# Reading a nanobody interface on a YdhG-like protein

The surface this nanobody covers is a patch of strands and loops, edged by helices, on a YdhG-like domain-containing protein from unclassified Candidatus Saccharibacteria. Nothing here was measured: every structure and every effect on binding is a model's prediction.

Target: MSAIDDYFQTITPDQAAELERIRALVKAAAPDVEELIEYGIPAFKYKGKYMIGFAIYKKHISLFPSSEPIEVFEDDLTNFTVSKGTIQFSLQNKIPTSLLKKIISHRIKSIDAITKGAK

Starting nanobody: QVQLVESGGGLVQPGGSLRLSCAASRSFSSFLFVGWYRQAPGKERESVASHLFGGDTYYADSVKGRFTISRDNAKNTVYLQMNSLKPEDTAVYYCTTLDDETGEESWGQGTQVTVSS

Structure prediction before any mutation:
């Protein structure tokens, strides 16, 4: 049982199902991620570094992939409200699985590059 | 490497107020998240309040309505206004940041807040 499971008990079943979809994609790409609550939100650490997080708010859902994936995939995000480091979406306007996979993969590669460069 | 310096802690009576400050050595545009954690003796540290990119904020249930996080980007400083303080708020308070590019966490040295009569 992870801290993210506790968070899922505080939201609606439909919201939990959507966040579970994203969690499953993260864990498929990086099975060894650490799940935690960080800065008050569900988050994943890969190789000890913040990878991606998400949270339910009253009028939207936020994905926090950091700024670089949003810049890289900007053309794929035109149907979403974006800001630095944040993608806002909803149960009625979900981020497609293929785009989520691209964002997740980009975060993994970025962390791997920083980790290898530090050695 | 980010340096974070907290200030504003001290001894205060129940019902009192304190304002914590945290100055960062880099622009706040570099941080995906900025926030305050606290740790009381013998307890695990816990998130108190956070400022997230996009303008969203987080407050722990135990401090909602009493604490307010804010920032002054020109001074690279984040604040925690703590009102209606209770003995349960006694802890070392840490300023923390999450680097937007690297995903690395940075922590200040901590500032002691003691609420007692």
């Amino acid at each position: 049982m992870s801290a993210i499971d506790d968070y899922f008990q505080t939201i609606t079943p439909d919201q939990a199902a959507e966040l579970e979809r994203i969690r499953a994609l993260v864990k498929a790409a990086a099975p060894d991620v650490e799940e935690l609550i960080e800065y008050g939100i569900p988050a994943f650490k890969y190789k000890g570094k913040y990878m991606i997080g998400f949270a339910i708010y009253k009028k939207h859902i936020s994905l926090f992939p950091s700024s670089e994936p949003i810049e890289v995939f900007e053309d794929d995000l035109t149907n979403f409200t974006v800001s630095k480091g944040t993608i806002q979406f909803s149960l009625q306007n979900k981020i497609p699985t293929s785009l989520l996979k691209k964002i997740i993969s980009h975060r993994i590669k970025s962390i791997d590059a920083i980790t290898k460069g530090a050695k | 490497q980010v340096q974070l310096v907290e200030s504003g802690g001290g001894l205060v009576q129940p019902g009192g107020s304190l304002r914590l400050s945290c100055a960062a050595s880099r622009s706040f545009s570099s941080f995906l998240f900025v926030g305050w954690y606290r740790q009381a003796p013998g307890k695990e540290r816990e998130s108190v309040a956070s400022h997230l990119f996009g303008g969203d904020t987080y407050y722990a249930d135990s401090v909602k309505g009493r604490f307010t996080i804010s920032r002054d980007n020109a001074k690279n400083t984040v604040y925690l206004q703590m009102n209606s303080l209770k003995p349960e708020d006694t802890a070392v308070y840490y300023c923390t940041t999450l680097d937007d590019e690297t995903g690395e966490e940075s922590w200040g040295q901590g500032t002691q807040v003691t609420v007692s009569s």

Numbering is sequential along each chain, not by an antibody scheme. Each step makes substitutions in the running best, initially the starting nanobody. Because they come together, their individual effects can only be inferred. Target residues are marked as such; all others are the binder's.

## Step 1: Phe53Leu, Gly54Asn, Leu98Trp

In CDR2, Phe53 lies against target Lys84 and Gly85, its backbone hydrogen-bonding to target Thr86, while Gly54 skims the same stretch. Leu98, in CDR3, rests on target Tyr39 and Tyr50. Can this variant out-bind the running best?

Result: No, it is predicted to fall far short. Leu53 keeps only target Lys84, Asn54 adds little, and Trp98 finds no new partners. The added bulk may crowd the interface.

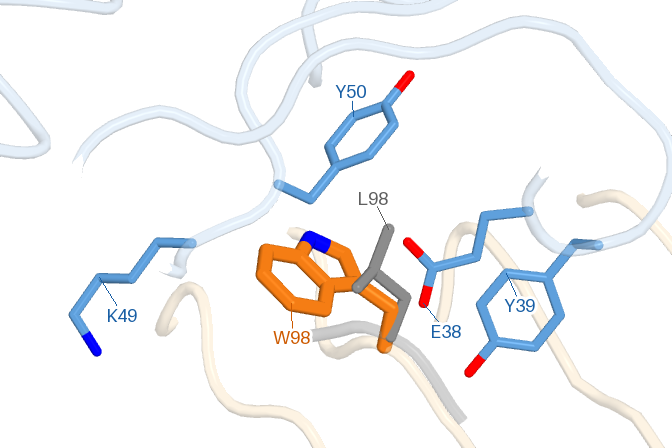
Leu98Trp beside target Tyr39 and Tyr50, with the old side chain gray, the new one orange and target residues blue. The close-ups each come from a single predicted structure, whose polar contacts are dashed; a bond that most other predictions lack is treated as absent in the text.

## Step 2: Phe33Val, Thr97Ile, Thr102Val

Phe33, in CDR1, touches target Tyr39, Ile41, Tyr50 and Phe64. In CDR3, Thr97's backbone bonds to target Tyr39, and Thr102 meets target Ile114. Would you estimate that binding improves, suffers or holds?

Result: It is predicted to hold. Val33 retains only target Tyr39, Ile97 loses the bond, and Val102 keeps its partner. New bonds from Gly54 and Asp100 to target Lys84 may compensate.

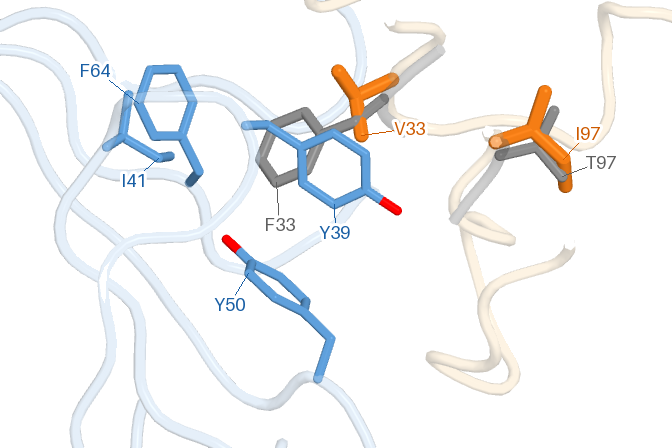
Phe33Val and Thr97Ile with target Tyr39, Ile41, Tyr50 and Phe64.

## Step 3: Tyr58Ile, Gly103Ser, Glu105Thr

Tyr58, in CDR2, covers target Tyr39 and Gly40. In CDR3, Gly103 shares a backbone hydrogen bond with target Tyr50, and Glu105 pairs with target Lys45 but sits near target Glu38. Could you say whether the change is favourable?

Result: Yes, it is predicted to be favourable, and this becomes the running best. Ile58 touches target Gly40, Ile41 and Tyr57. Ser103 hydrogen-bonds to target Arg107 and the target Tyr50 backbone. Thr105 gives up the salt bridge but removes a likely repulsion.

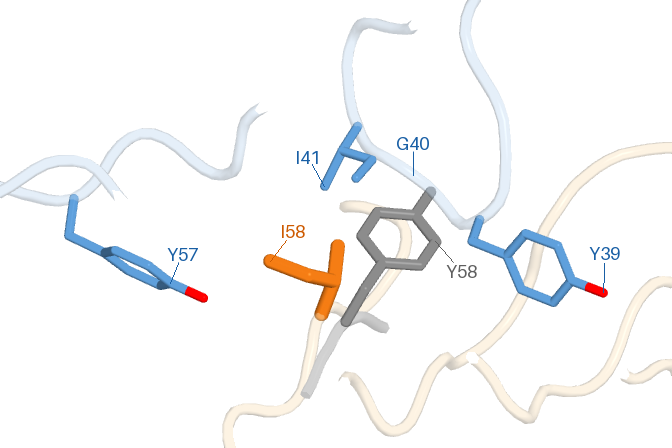
Tyr58Ile with target Tyr39, Gly40, Ile41 and Tyr57.

## Step 4: Gly54Ser, Thr96Tyr, Thr97Tyr

Gly54 brushes target Ser83 and Thr86, while both CDR3 threonines hydrogen-bond to target Tyr39. Can this variant bind more tightly?

Result: No, the prediction is a tie. Ser54 stays marginal, Tyr96 leans on target Tyr39, and Tyr97 has no lasting contact. Both threonine bonds vanish, so they seem dispensable, perhaps because Thr105 supplies another.

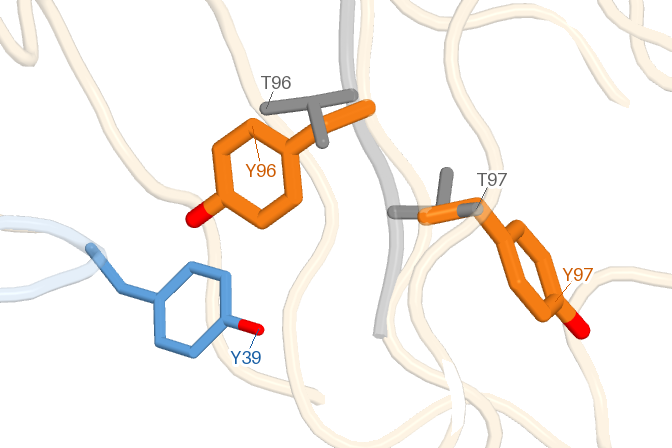
Thr96Tyr and Thr97Tyr beside target Tyr39.

## Step 5: Ser29Ala, Ser50Arg, Phe53Tyr

The backbone of Ser29, in CDR1, bonds to target Lys84, which Phe53 also touches. Ser50, in CDR2, bonds to the target Tyr39 backbone. Do you expect stronger, weaker or unchanged binding?

Result: Much weaker, by prediction. Ala29 keeps its bond, but Arg50 loses the serine's, and Tyr53 holds only target Lys84. Arginine is probably too long to fit comfortably beside target Tyr39.

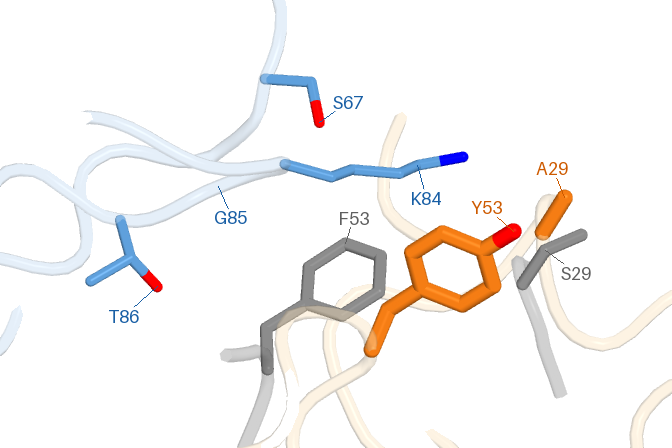
Phe53Tyr and Ser29Ala with target Lys84, Gly85 and Thr86.

## Step 6: Ser29Glu, Phe53His, Thr102Glu

Ser29 and Phe53 make backbone bonds to target Lys84 and Thr86, respectively. Thr102 now only grazes target Lys49 and Ile114. Is this a favourable change?

Result: It is predicted to be neutral. Both bonds survive, plausibly because they use the main chain, and Glu102 remains peripheral.

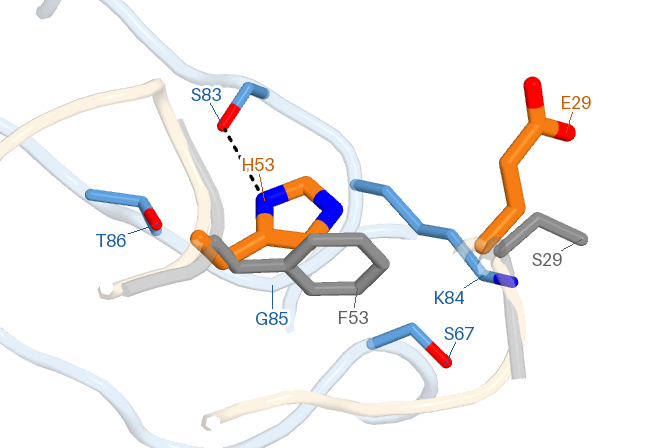
Phe53His and Ser29Glu near target Lys84 and Thr86.

## Step 7: Asp100Ala, Ser103Gly, Thr105Glu

Asp100, in CDR3, hydrogen-bonds to target Ser67, and Ser103 to target Tyr50 and Arg107. Thr105 lightly touches target Glu38 and Tyr39. Can this variant beat the running best?

Result: No, its modelled binding is far weaker. Ala100 holds target Ser67 through its backbone alone, Gly103 loses both bonds, and Glu105 again faces target Glu38 despite recovering its salt bridge. The lost side-chain hydrogen bonds probably matter.

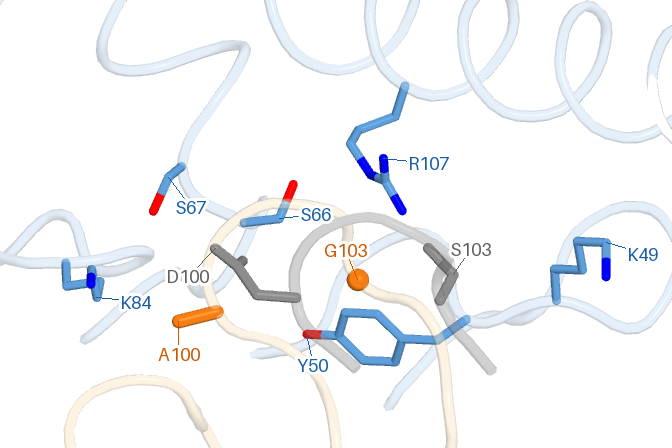
Asp100Ala and Ser103Gly with target Tyr50, Ser67 and Arg107.

## Step 8: Ser29Asn, Gly35Arg, Thr102Ala

Ser29 bonds to target Lys84. Gly35, in CDR1, just reaches target Tyr39, and Thr102 skims target Lys49 and Ile114. Will binding improve, suffer or hold?

Result: It is predicted to suffer badly, and the model finds no reliable way to dock the variant. Since positions 29 and 102 tolerated change in step 6, the main suspect is Arg35, which may fill the space target Tyr39 needs.

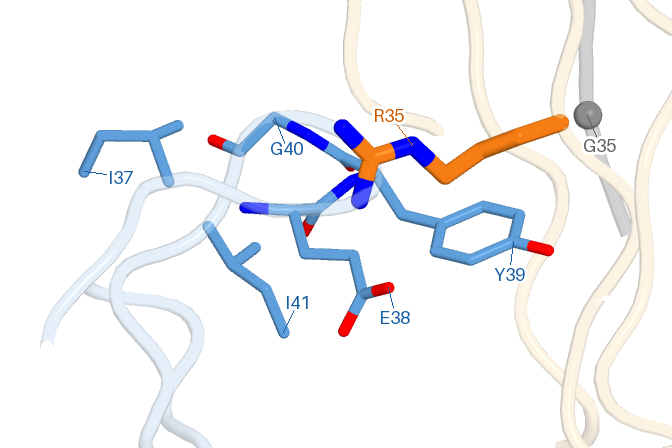
Gly35Arg laid onto the earlier design's pose, near target Glu38, Tyr39 and Gly40.

## Step 9: Phe28Leu, Leu52Phe, Phe53Ala

Phe28, in CDR1, has no lasting target contact. Leu52, in CDR2, touches target Phe64, and Phe53 lies along target Lys84 and Gly85. Would you call this change favourable?

Result: Yes, the prediction is favourable, giving a new running best. Leu28 stays off the target. Phe52 spans target Tyr39, Ile41 and Phe64, apparently taking over from Phe33, which keeps only the first. Ala53 still touches target Lys84, which gains a backbone bond from Gly54 and a salt bridge from Asp100.

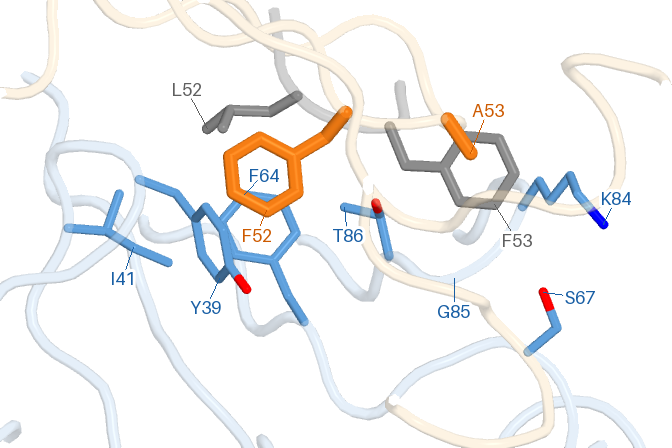
Leu52Phe and Phe53Ala with target Tyr39, Ile41, Phe64 and Lys84.

## Step 10: Leu32Val, Ser50Tyr, Leu98Phe

Leu32, in CDR1, nestles against target Tyr50, Ser66 and Gly85. Ser50 bonds to target Tyr39, and Leu98 bridges both target tyrosines. Can this variant out-bind the running best?

Result: No, it is predicted to fall far short. Val32 seems too short to reach, and Phe98 loses target Tyr39. Ser50 and framework Tyr37 had both bonded to that residue's backbone; neither bond survives, suggesting again that position 50 resists bulk.

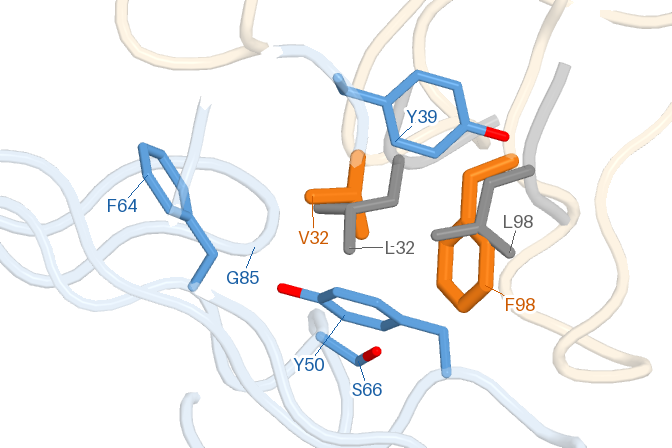
Leu32Val and Leu98Phe with target Tyr39, Tyr50, Ser66 and Gly85.

## Step 11: Phe33Met, Thr57Leu, Glu101Ala

Phe33 rests on target Tyr39. Thr57, in CDR2, grazes target Tyr57, and Glu101, in CDR3, grazes target Ile114. Do you estimate a gain, a loss or no difference?

Result: A predicted gain, and this variant becomes the running best. All three new residues keep the same contacts, which leaves the improvement unexplained.

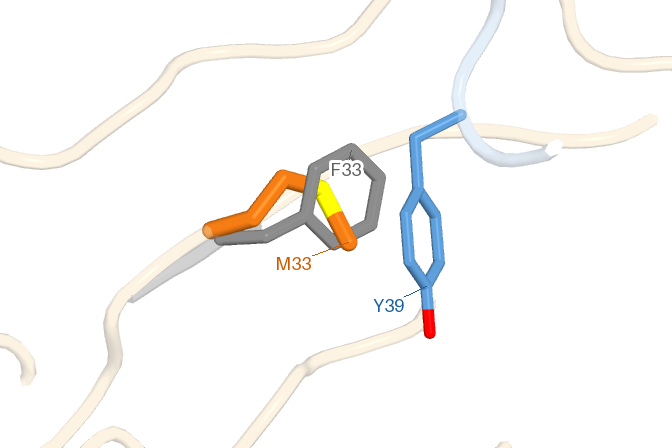
Phe33Met beside target Tyr39.

## Step 12: Gly54Tyr, Asp100Ser, Ser103Asp

Gly54 and Asp100 both hold target Lys84, and Asp100 also bonds to target Ser67. Ser103 links target Tyr50 and Arg107. Is the change favourable?

Result: No, it is predicted to be strongly unfavourable. Tyr54 moves to target Ser83, and Ser100 makes only a backbone bond to target Ser66. Asp103 forms a salt bridge with target Arg107, apparently too little to repay the lost bonds.

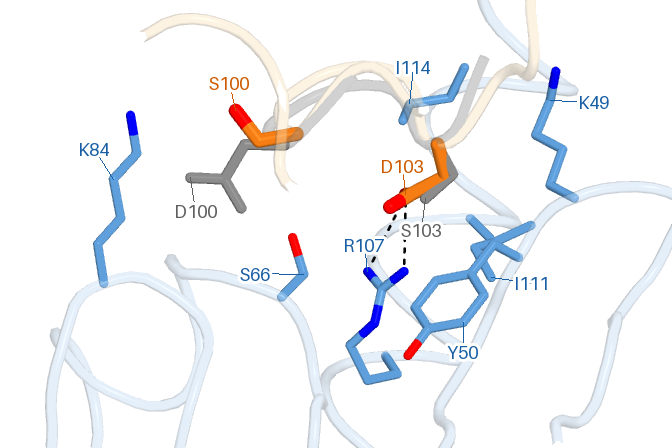
Ser103Asp and Asp100Ser with target Tyr50, Ser66, Lys84 and Arg107.

## Step 13: Phe52Arg, Ala53Arg, Ser103Thr

Phe52 covers target Tyr39, Ile41 and Phe64, Ala53 touches target Lys84, and Ser103 bonds to target Tyr50 and Arg107. Can this variant bind more tightly?

Result: No, computed binding is far weaker. Arg52 loses target Tyr39, and Thr103 loses the serine's bonds. Arg53 probably repels target Lys84, which parts from Ser29, Gly54 and Asp100.

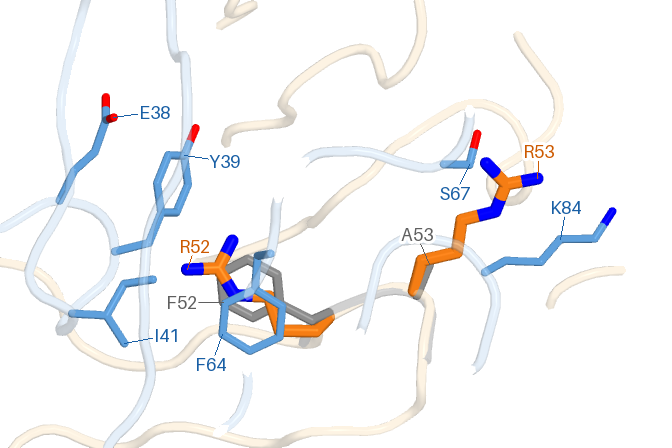
Phe52Arg and Ala53Arg with target Tyr39, Ile41, Phe64 and Lys84.

## Step 14: Gly54Glu, Thr102Phe, Ser103Trp

Gly54 bonds to the target Lys84 backbone, Thr102 skims target Lys49 and Ile114, and Ser103 holds target Tyr50 and Arg107. Will binding improve, suffer or hold?

Result: It is predicted to suffer greatly. Trp103 spreads over the target helix from Arg107 to Ile114, which Phe102 also meets. Yet Glu54 loses the backbone bond, and the target Arg107 bond disappears. Extra packing seems a poor substitute.

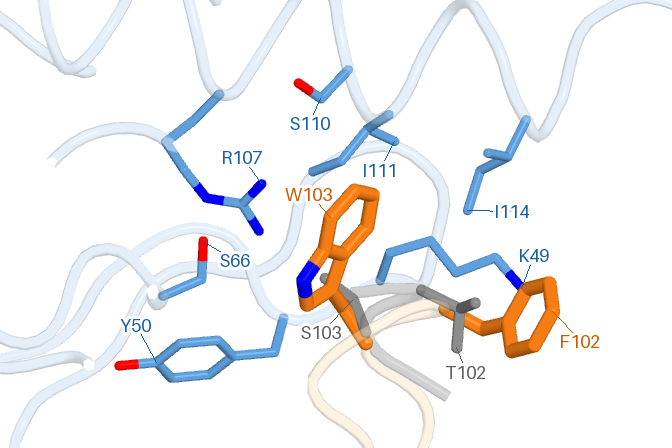
Ser103Trp and Thr102Phe with target Tyr50, Arg107, Ile111 and Ile114.

## Step 15: Phe31Leu, Leu32Val, Asp100Thr

Phe31, in CDR1, brushes target Lys84. Leu32 sits against target Tyr50, Ser66 and Gly85, while Asp100 links target Ser67 and Lys84. Could this change be favourable?

Result: No, the prediction is strongly unfavourable. Leu31 drifts off the target, and Val32 and Thr100 scarcely reach it. Lost packing and lost polar bonds probably both contribute.

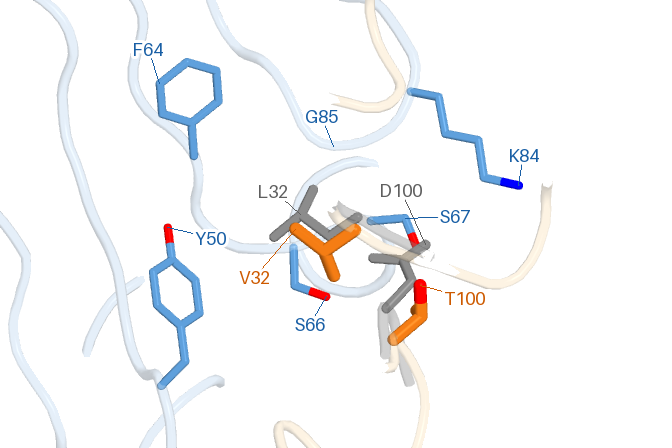
Leu32Val and Asp100Thr with target Tyr50, Ser66, Ser67 and Lys84.

## Step 16: Met33Ala, Phe52Asp, Leu57Thr

Met33 and Phe52 both touch target Tyr39, with Phe52 extending to target Ile41 and Phe64. Leu57 grazes target Tyr57. Can this variant beat the running best?

Result: No, it is predicted to fall far short. Ala33 and Thr57 keep their contacts. Asp52 bonds to target Tyr57 but abandons target Tyr39 and Ile41; a charge likely suits this hydrophobic patch poorly.

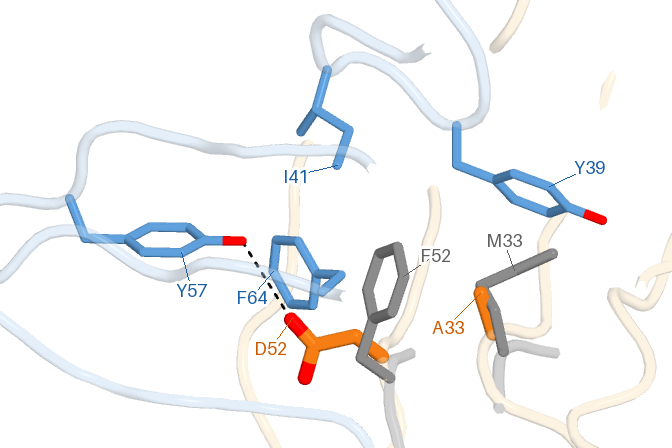
Phe52Asp and Met33Ala with target Tyr39, Ile41, Tyr57 and Phe64.

## Step 17: Ile58Leu, Asp100Leu, Thr102Asn

Ile58 lies on target Gly40 and Ile41, Asp100 links target Ser67 and Lys84, and Thr102 skims target Lys49 and Ile114. Do you expect stronger, weaker or unchanged binding?

Result: Weaker, by prediction. Leu58 loses target Ile41, and Asn102 stays marginal. Leu100 cannot make the aspartate's side-chain bonds, a likely cost.

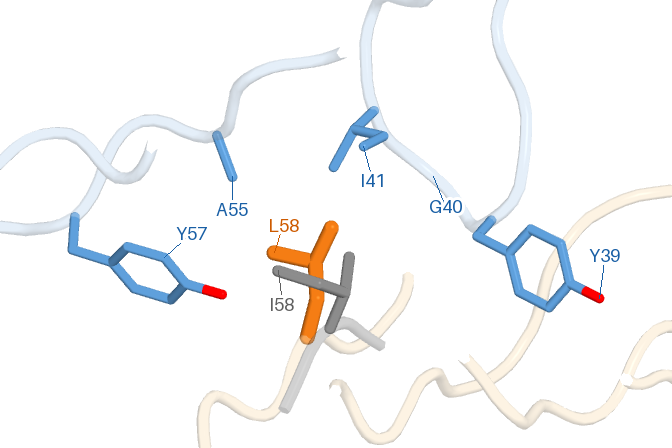
Ile58Leu with target Gly40, Ile41 and Tyr57.

## What the target wants

The overall best is the step 11 design, which also carries the substitutions from steps 3 and 9. It is predicted to bind far better than the start, with a confidently modelled interface.

Final nanobody: QVQLVESGGGLVQPGGSLRLSCAASRSLSSFLMVGWYRQAPGKERESVASHFAGGDLIYADSVKGRFTISRDNAKNTVYLQMNSLKPEDTAVYYCTTLDDATSETSWGQGTQVTVSS

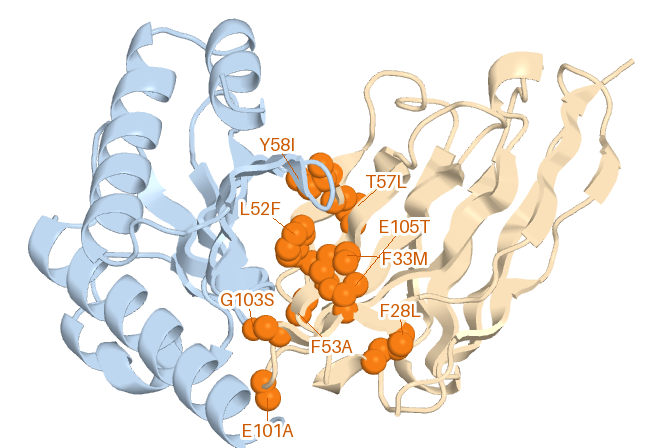
The final complex, with the target pale blue, the binder pale orange and side chains that differ from the start as orange spheres.

The predictions favour a close enclosure around target Tyr39: hydrogen bonds from Tyr37 and Ser50, packing from Met33 and Leu98, and space left by Gly35. Nearby they favour hydrophobic residues, with Phe52 over target Ile41 and Phe64, Ile58 beside target Gly40, and Leu32 against target Tyr50.

The polar contacts appear to need a precise fit: aspartate at 100 for target Ser67 and Lys84, serine at 103 for target Tyr50 and Arg107, and a small residue at 54. Positions 29, 96, 97 and 102 look more forgiving.

The predictions argue against bulk at 35, 50 and 54, aromatic rings at 98, shortening Leu32, charge at 52, and like charges facing target Lys84 or Glu38. These preferences are all inferred from substitutions made in groups.